Designing an antibody against an actinomycete carrier domain

The most distinctive residue of this site is the serine of an Asp-Ser-Leu motif, where carrier domains typically receive their phosphopantetheine arm. The target is a carrier domain-containing protein from Actinomycetes, and the serine stands at the start of a leucine-rich helix. The binder is an antibody Fv. All structures and outcomes described here are predictions from a model, and none has been checked by experiment.

Target sequence: MARQILGEISGRAADSIIASTRLSDLGLDSLGRLTLAVLLEERTGRPIPDHELLSVQTVDDLERLLTSSERSA

Starting design: VH: QITLKESGPTLVKPTQTLTLTCTFSGFSLDTLNRAISWIRQPPGKALEWLASINSNDNTVNNPSLKSRLTVTKDTSKNQVVLTMTNMDPVDTATYYCARAFSMNGKLQSFEVWGQGTLVTVSS VL: DIQMTQSPSSLSTSVGDRVTITCRASQGISKALAWYQQKPGKAPKLLIYAAKYLESGVASRFSGSGSGTDFTFTISSLQPEDVATYFCQQNYKLPFTFGQGTKLEIK

Predicted complex (target, then binder):
Amino acid sequence: MARQILGEISGRAADSIIASTRLSDLGLDSLGRLTLAVLLEERTGRPIPDHELLSVQTVDDLERLLTSSERSA
Amino acid sequence: QITLKESGPTLVKPTQTLTLTCTFSGFSLDTLNRAISWIRQPPGKALEWLASINSNDNTVNNPSLKSRLTVTKDTSKNQVVLTMTNMDPVDTATYYCARAFSMNGKLQSFEVWGQGTLVTVSS
Amino acid sequence: DIQMTQSPSSLSTSVGDRVTITCRASQGISKALAWYQQKPGKAPKLLIYAAKYLESGVASRFSGSGSGTDFTFTISSLQPEDVATYFCQQNYKLPFTFGQGTKLEIK
């Protein structure tokens, strides 16, 4: 899910996006990451805390954040 | 410093085609998640988004105008060109180009605007 | 299309006052909302994106809040240079649409 979303918003093929890919290499600065949160909330049904999203550097970081958010209650 | 400037005719006659050029500096349109957008504002009225073009030559157009609008770019000249056909007096407005944050055409915020150019459509 | 309705359409108040402007979307837009300032004779300036985040270089007296359909823009203490028209913009769905604006004046 995360790599498909990142492919959609960056215009890159999802299979070219790997765990070590940096969000900055996808053009996602602070404005981009906080705006991405709008799309992620829409698709997952859950808000993502700003401070957690802003601390994400790589695709792997984002995937871990999304998995952790799903399991937290 | 990022700057944008609109250029083109300030007076056109009804039915004519308007061509406006946005010349920008301080960034490349090859930058990911950025686009050039055209927005207009009729005198005393709300802003209306017209179209946007990104680094992949992908364009998104306001559906209400899409048959009338063409947007092209020349990355080597840092220029984006808007063409709008069949102009009418209701199209009289200040036309702006802007650098937008854009997630491949989606979720656009217009970060930096040109000064705008007033285009009057009158017989 | 998603209609954006602002309230009030105009506002006259005093330096130092708290200013509140609202924006309502005709359908849910999550937090996909931006606020702009347009001073007379000038191009718009982005102030706030994603409903609540200040664009770089924007004074901290400006703030935004809201989600879904109801959004609020606040100036905590009005300054003379804040005389402008303020408008919201949804970026949730094409076409991107703008509110009609709120003209802010000092009495």

Binder residues carry the prefix H: for the heavy chain or L: for the light chain, and target residues have no prefix. Numbering runs sequentially along each chain and follows no antibody scheme.

In the starting design, H:Phe101, H:Met103 and H:Leu107 of CDR-H3 lie along the target helix from Leu31 to Leu39. CDR-H1 meets the stretch from Leu26 to Asp29, while the light chain reaches Leu31, Leu34, Glu42 and Asp50. Each variant is built on the best design so far and compared with it.

H:R34K, in CDR-H1, gives a poorer predicted binder. The arginine forms a salt bridge with Asp29, whereas the lysine variant cannot be placed reliably on the target. Both residues are positive, so the reach or hydrogen-bonding geometry of the guanidinium group may matter beyond its charge.

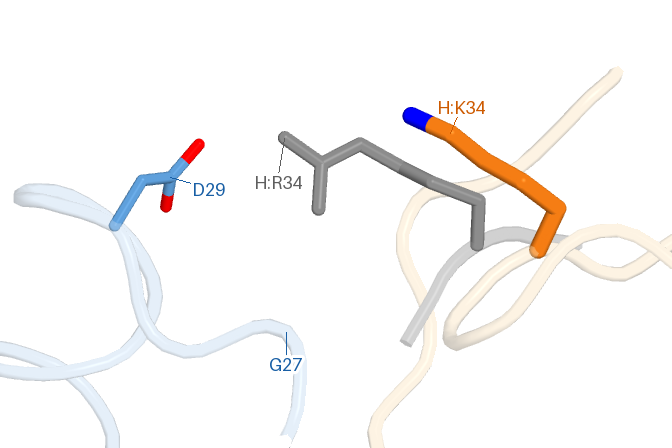
H:R34K near Gly27 and Asp29, with the old side chain in gray, the new one in orange and target residues in blue. These views use one predicted model apiece and draw its polar contacts as dashes; the text counts only contacts that most of the models share.

With H:N104Q, in CDR-H3, predicted affinity is lower. The asparagine hydrogen bonds to the backbone of Glu8, rests against Ile9 and shares a main-chain hydrogen bond with it. Glutamine carries the same amide one methylene farther out, which may be too far for this close approach, although the model offers no dependable structure to show it.

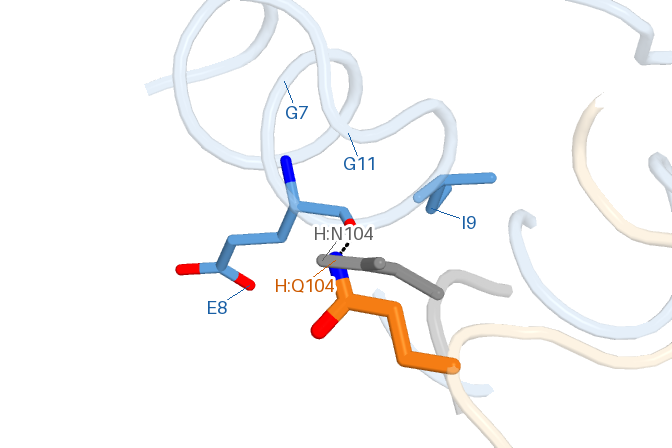
H:N104Q beside target residues Gly7, Glu8, Ile9 and Gly11.

The variant H:L32G + H:M103L is expected to be a weaker binder. Beforehand, H:Leu32 in CDR-H1 touches Leu26, and H:Met103 lies among Ile9, Gly32, Thr35 and Leu36. Afterward the binding arrangement is uncertain. Glycine removes a nonpolar side chain, and leucine is shorter and more branched than methionine, so either could spoil the packing.

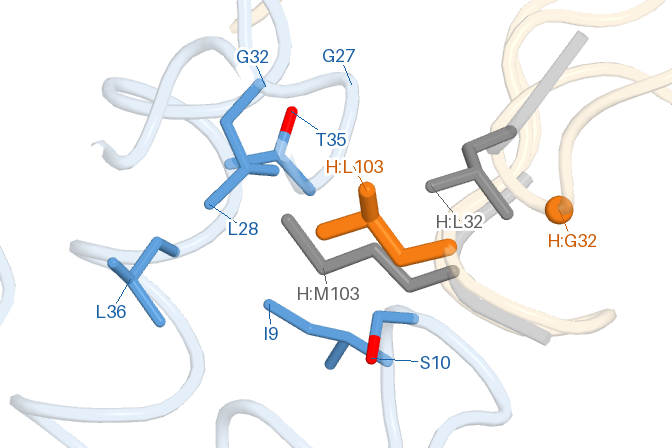
H:L32G + H:M103L with target residues including Ile9, Gly27, Thr35 and Leu36.

H:S109I + L:Y92R makes a better predicted binder. In CDR-H3, a serine without a lasting contact becomes an isoleucine that leans on Thr35. In CDR-L3, a tyrosine that touches and hydrogen bonds to Glu42 becomes an arginine that only grazes it here, though the charges are complementary. Nearby, H:Phe101 gains Leu28 and H:Glu111 meets Leu31 while approaching the similarly charged Asp29. H:Met103 loses Gly32, and L:Lys52 loses its salt bridge to Asp50. Neither substitution can be credited alone, and both are carried forward.

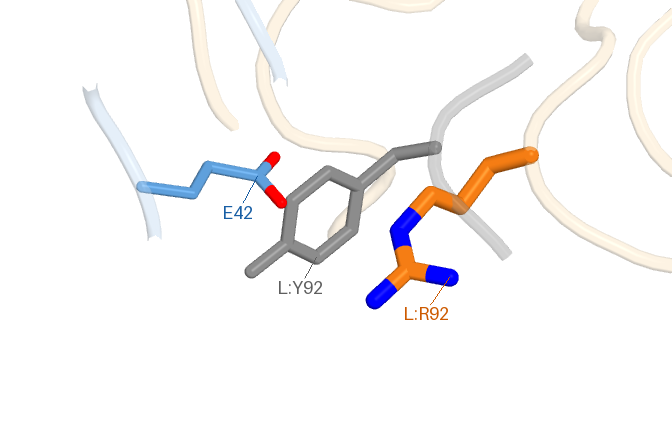
L:Y92R next to target residue Glu42.

Predicted affinity drops with H:S102R, in CDR-H3. Both serine and arginine make only glancing contact with Ile9, but the neighbors change: H:Phe101 leaves Leu28, and H:Asn104 loses its main-chain hydrogen bond to Ile9. The bulky arginine probably disturbs the loop, at a cost that separating H:Glu111 from Asp29 does not repay.

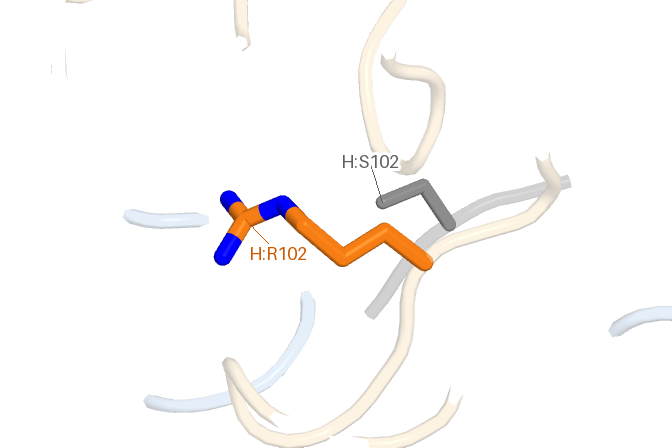
H:S102R, with no target residue near enough to be drawn.

Combining H:L32Y + H:N104H yields a poorer predicted binder. In the best design so far, the leucine rests on Arg12 and Leu26, and the asparagine holds the backbone of Glu8 and Ile9. Rings may be hard to accommodate at either position, but with no trustworthy model of the new complex the cause stays open.

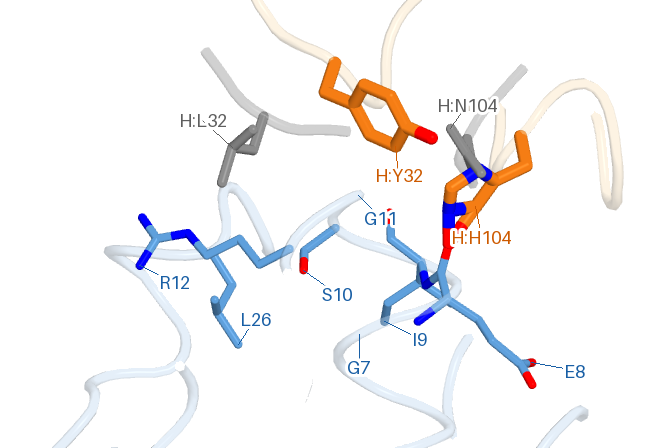
H:L32Y + H:N104H with the target segment from Gly7 to Arg12 and with Leu26.

H:F101Y is expected to bind more weakly. The phenylalanine sits at the start of the target helix, against Leu28, Leu31, Gly32 and Thr35. Tyrosine adds only a hydroxyl, yet the variant finds no well-defined placement. A plausible reading is that this snug, largely nonpolar spot accommodates the extra polar group badly.

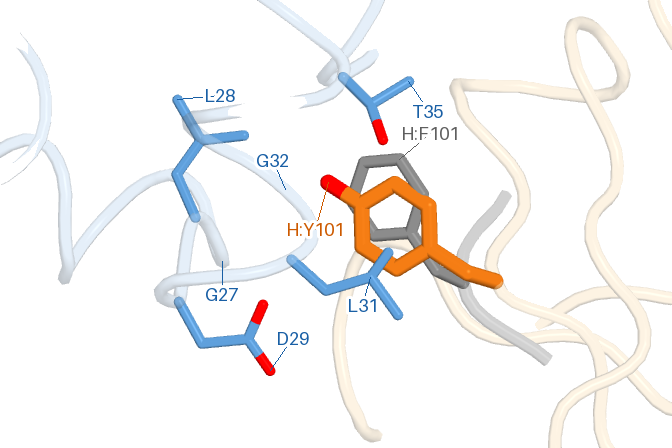
H:F101Y among target residues Gly27, Leu28, Asp29, Leu31, Gly32 and Thr35.

L:Y53F, in CDR-L2, leaves predicted affinity about the same. Phenylalanine keeps the ring contacts with Leu34 and Asp50 but cannot form tyrosine's hydrogen bond to Asp50. That bond seems to contribute little, perhaps because water serves the carboxylate equally well. The tyrosine stays.

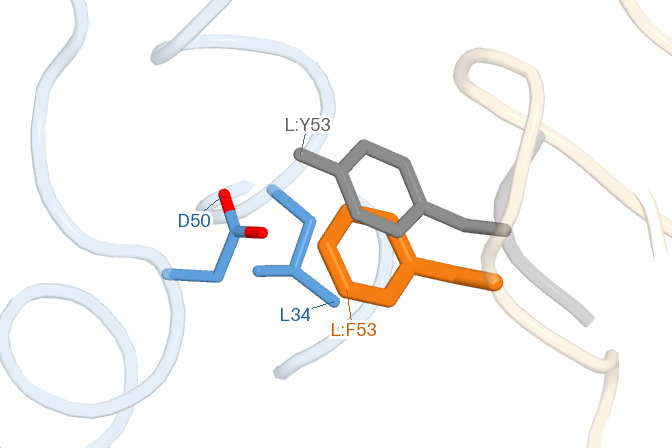
L:Y53F beside target residues Leu34 and Asp50.

With H:M103F, predicted affinity is higher. The methionine touches Ile9, Thr35 and Leu36, and phenylalanine keeps these while also reaching Leu28, Gly32 and Leu39. A broad, rigid ring appears to fill the nonpolar hollow between Ile9 and the helix more completely. Elsewhere, H:Phe101 gives up Leu28, H:Glu111 moves away from Asp29, and CDR-H1 engages Gly27 through packing by H:Leu32 and a hydrogen bond from H:Asn33 to its backbone. This variant becomes the best design so far.

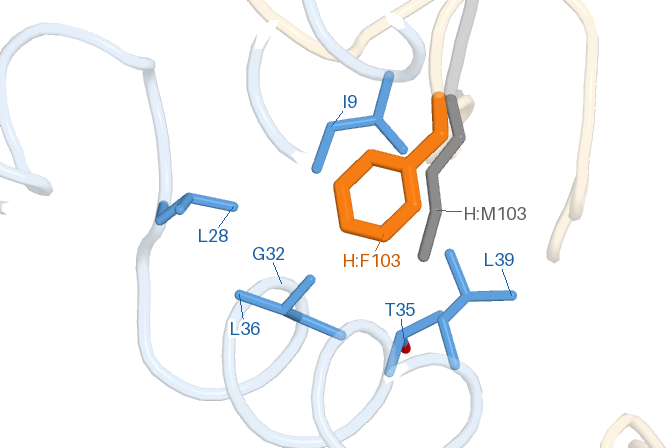
H:M103F among target residues Ile9, Leu28, Gly32, Thr35, Leu36 and Leu39.

H:I109H + L:A32G is a comparable predicted binder. At this stage H:Ile109 only brushes Leu31 and Thr35, as does the histidine. In CDR-L1, alanine and glycine alike scarcely reach Val38. L:Ser30 gains a hydrogen bond to Glu42, while H:Glu111 loses Leu31 and L:Tyr49 loses Leu34. These shifts may offset one another, and neither substitution is kept.

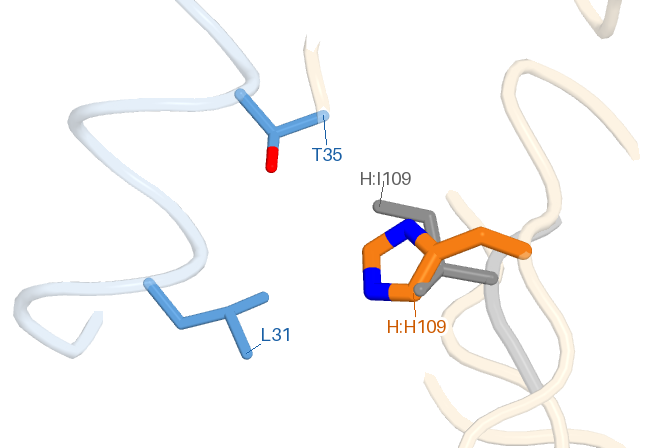
H:I109H near target residues Leu31 and Thr35.

H:F103E produces a far poorer predicted binder. The ring it removes is surrounded by Ile9, Leu28, Gly32, Thr35, Leu36 and Leu39, and no convincing complex emerges with glutamate. Burying a carboxylate here would strip away its water without supplying a positive partner, which likely accounts for the size of the loss.

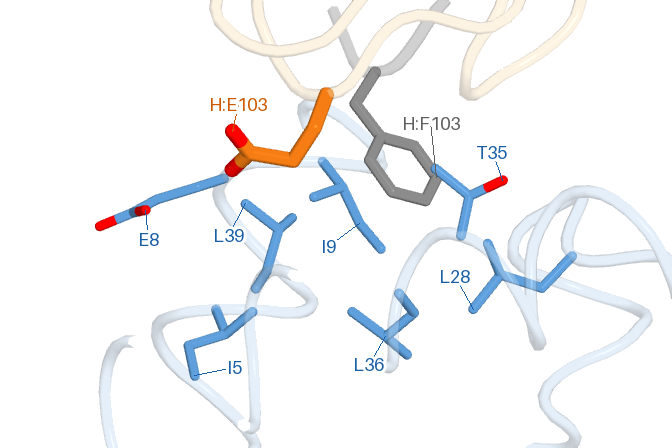
H:F103E with target residues including Ile9, Leu28, Leu36 and Leu39.

The L:A32F variant is expected to be a stronger binder. Where alanine hardly reaches Val38, phenylalanine lies against both Val38 and Leu39, apparently extending the nonpolar interface along the helix. The heavy chain adjusts too. H:Leu32 trades Gly27 for Arg12, H:Asn33 touches Ser10, the hydrogen bond to the Gly27 backbone passes from H:Asn33 to H:Arg34, and H:Phe103 leaves Leu28. The substitution is carried forward.

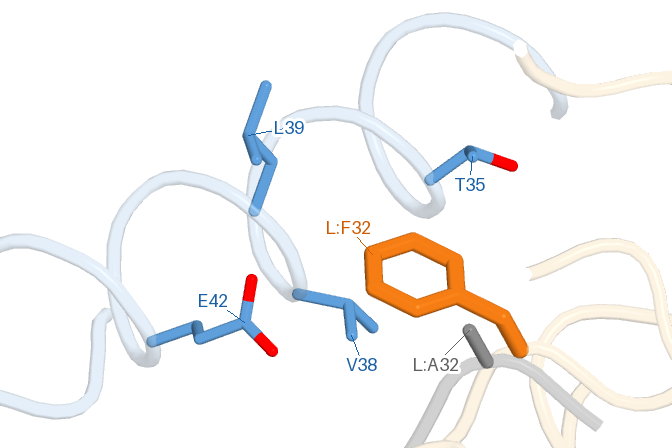
L:A32F facing target residues Thr35, Val38, Leu39 and Glu42.

H:N104V lowers predicted affinity. In the best design so far, the asparagine touches Ile9 and shares a main-chain hydrogen bond with it. Valine preserves both and adds contact with Ser10, so the contacts do not explain the result. One possibility is that the loop favors a backbone shape that asparagine adopts more easily.

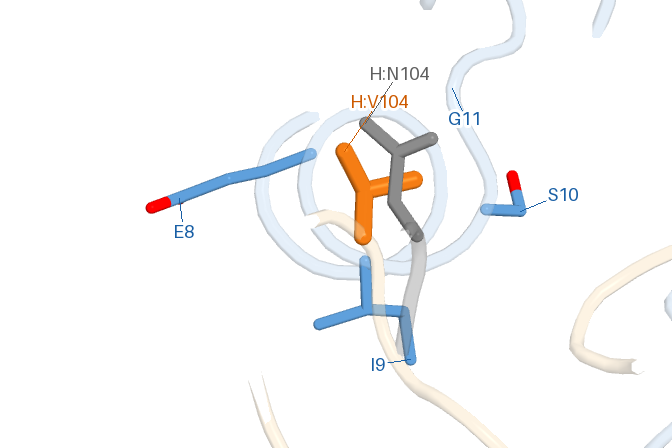
H:N104V beside target residues Glu8, Ile9, Ser10 and Gly11.

For H:N33D, in CDR-H1, predicted affinity is much lower. Asparagine rests on Ser10 and hydrogen bonds to the backbone of Leu26, whereas aspartate merely skims Gly27. The two are similar in shape, but aspartate cannot donate a side-chain hydrogen bond, and its charge is probably unwelcome near backbone carbonyls and Asp29. The losses spread, as H:Leu32 releases Leu26, H:Arg34 releases Gly27 and H:Phe101 releases Leu28. A new salt bridge from L:Lys31 to Glu41 does not compensate.

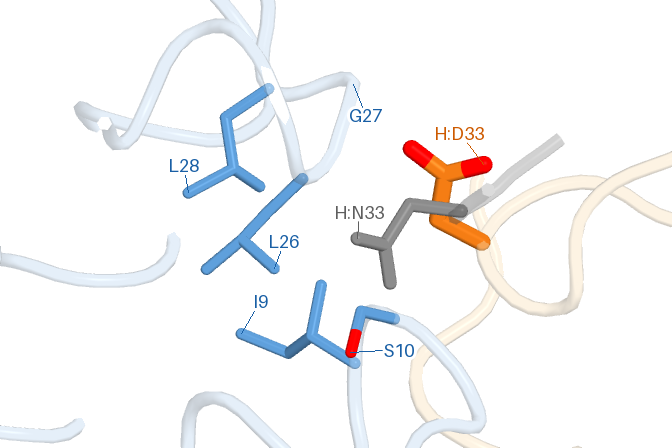
H:N33D with target residues Ile9, Ser10, Leu26, Gly27 and Leu28.

H:N104S is a poorer predicted binder. Serine retains the main-chain bond to Ile9 and adds hydrogen bonds to the backbone of Glu8 and Ile9, but lacks asparagine's packing against Ile9. That loss cannot be the whole story at this position, since valine keeps the packing and also falls short. Asparagine's combination of size, polarity and backbone preference may be what suits the loop.

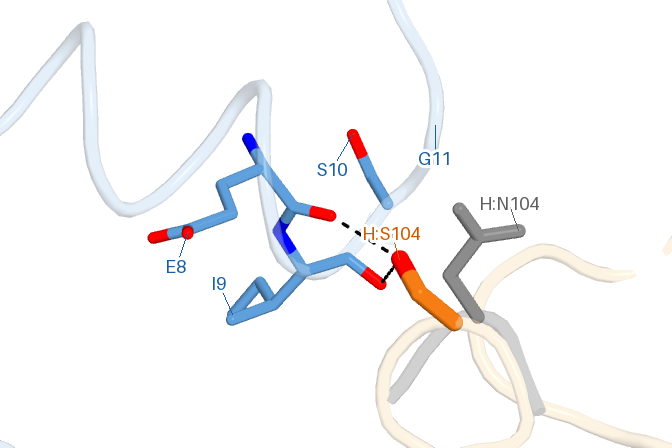
H:N104S alongside the target segment from Glu8 to Gly11.

H:R34Q + L:F32K is expected to be a much weaker binder. Glutamine makes no persistent contact, forfeiting arginine's salt bridge to Asp29 and its hydrogen bond to the Gly27 backbone, and H:Asn33 slips off Ser10. The lysine keeps Val38, loses Leu39 and takes over the Glu42 salt bridge that L:Arg92 makes in the best design so far. L:Ser30 also engages Glu42, and L:Lys31 pairs with Glu41. These added polar contacts seem a poor exchange, though the loss cannot be divided between the two substitutions.

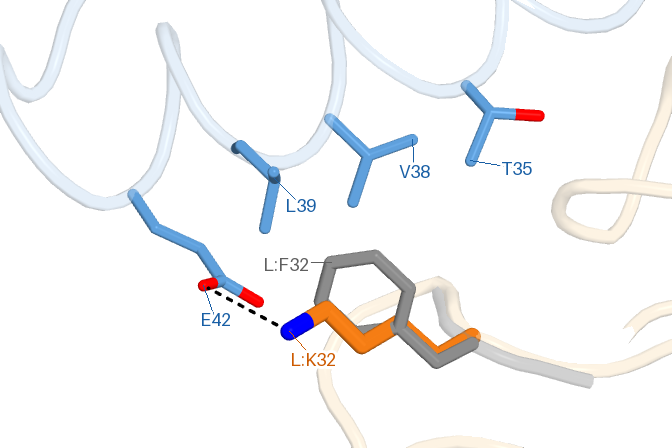
L:F32K facing target residues Thr35, Val38, Leu39 and Glu42.

Predicted affinity is essentially unchanged by L:E55N, in CDR-L2. Glutamate and asparagine both sit at the edge of contact with Leu31. Removing the negative charge evidently matters little at this peripheral position, and the glutamate remains.

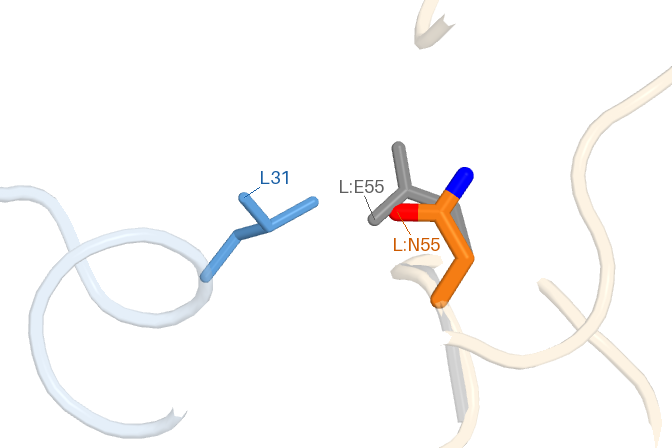
L:E55N near target residue Leu31.

With H:N33R + H:F101Y, the design is a far poorer predicted binder. Arginine keeps asparagine's contacts with Ser10 and the Leu26 backbone, and also reaches Gly27 and the Ile9 backbone. Tyrosine hydrogen bonds to the Gly27 backbone and stays on Leu31 and Gly32, but loses Leu28 and Thr35. Meanwhile H:Arg34 loses its bond to Gly27, H:Leu32 leaves Arg12, and H:Ile109 leaves Leu31. The new hydrogen bonds may come at the expense of overall fit. Tyrosine alone is unfavorable in an earlier design, but the arginine's share is unknown.

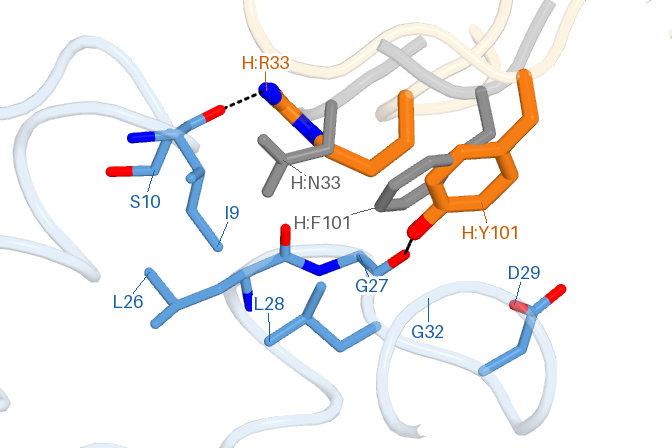
H:N33R + H:F101Y with target residues including Ile9, Ser10, Leu26, Gly27 and Leu28.

The best design overall carries H:M103F + H:S109I + L:A32F + L:Y92R. Its predicted affinity is far higher than that of the starting design, and its interface is modelled with moderate confidence.

Final design: VH: QITLKESGPTLVKPTQTLTLTCTFSGFSLDTLNRAISWIRQPPGKALEWLASINSNDNTVNNPSLKSRLTVTKDTSKNQVVLTMTNMDPVDTATYYCARAFSFNGKLQIFEVWGQGTLVTVSS VL: DIQMTQSPSSLSTSVGDRVTITCRASQGISKFLAWYQQKPGKAPKLLIYAAKYLESGVASRFSGSGSGTDFTFTISSLQPEDVATYFCQQNRKLPFTFGQGTKLEIK

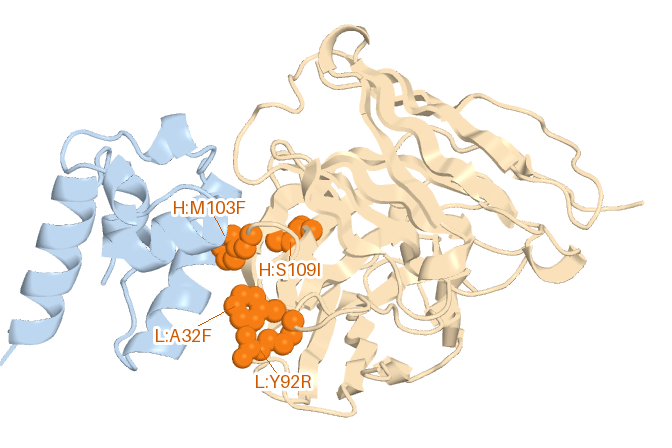
The whole final complex, with the target in pale blue, the binder in pale orange and the side chains that differ from the start as orange spheres.

The predictions favor a binder that covers the nonpolar face of the target helix with large hydrophobic side chains. Phenylalanine is preferred at H:101 over Leu28, Leu31, Gly32 and Thr35, at H:103 among Ile9, Thr35, Leu36 and Leu39, and at L:32 against Val38 and Leu39. H:Ile109 on Leu31 and Thr35 and L:Arg92 opposite Glu42 are favored as a pair. Around this core, the predictions call for specific polar residues: arginine at H:34 for Asp29 and the Gly27 backbone, asparagine at H:33 for the Leu26 backbone, and asparagine at H:104 beside Ile9. There is more freedom at the rim, where the hydroxyl of L:Tyr53 and the charge of L:Glu55 appear dispensable.

Above all, the predictions argue against negative charge at H:103 or H:33. They also disfavor a hydroxyl on the H:101 ring, arginine at H:102, and even conservative replacements of H:Arg34 or H:Asn104. On this target, added hydrogen bonds and salt bridges are not expected to help when they cost the core packing or the hold of CDR-H1 on the stretch from Leu26 to Asp29.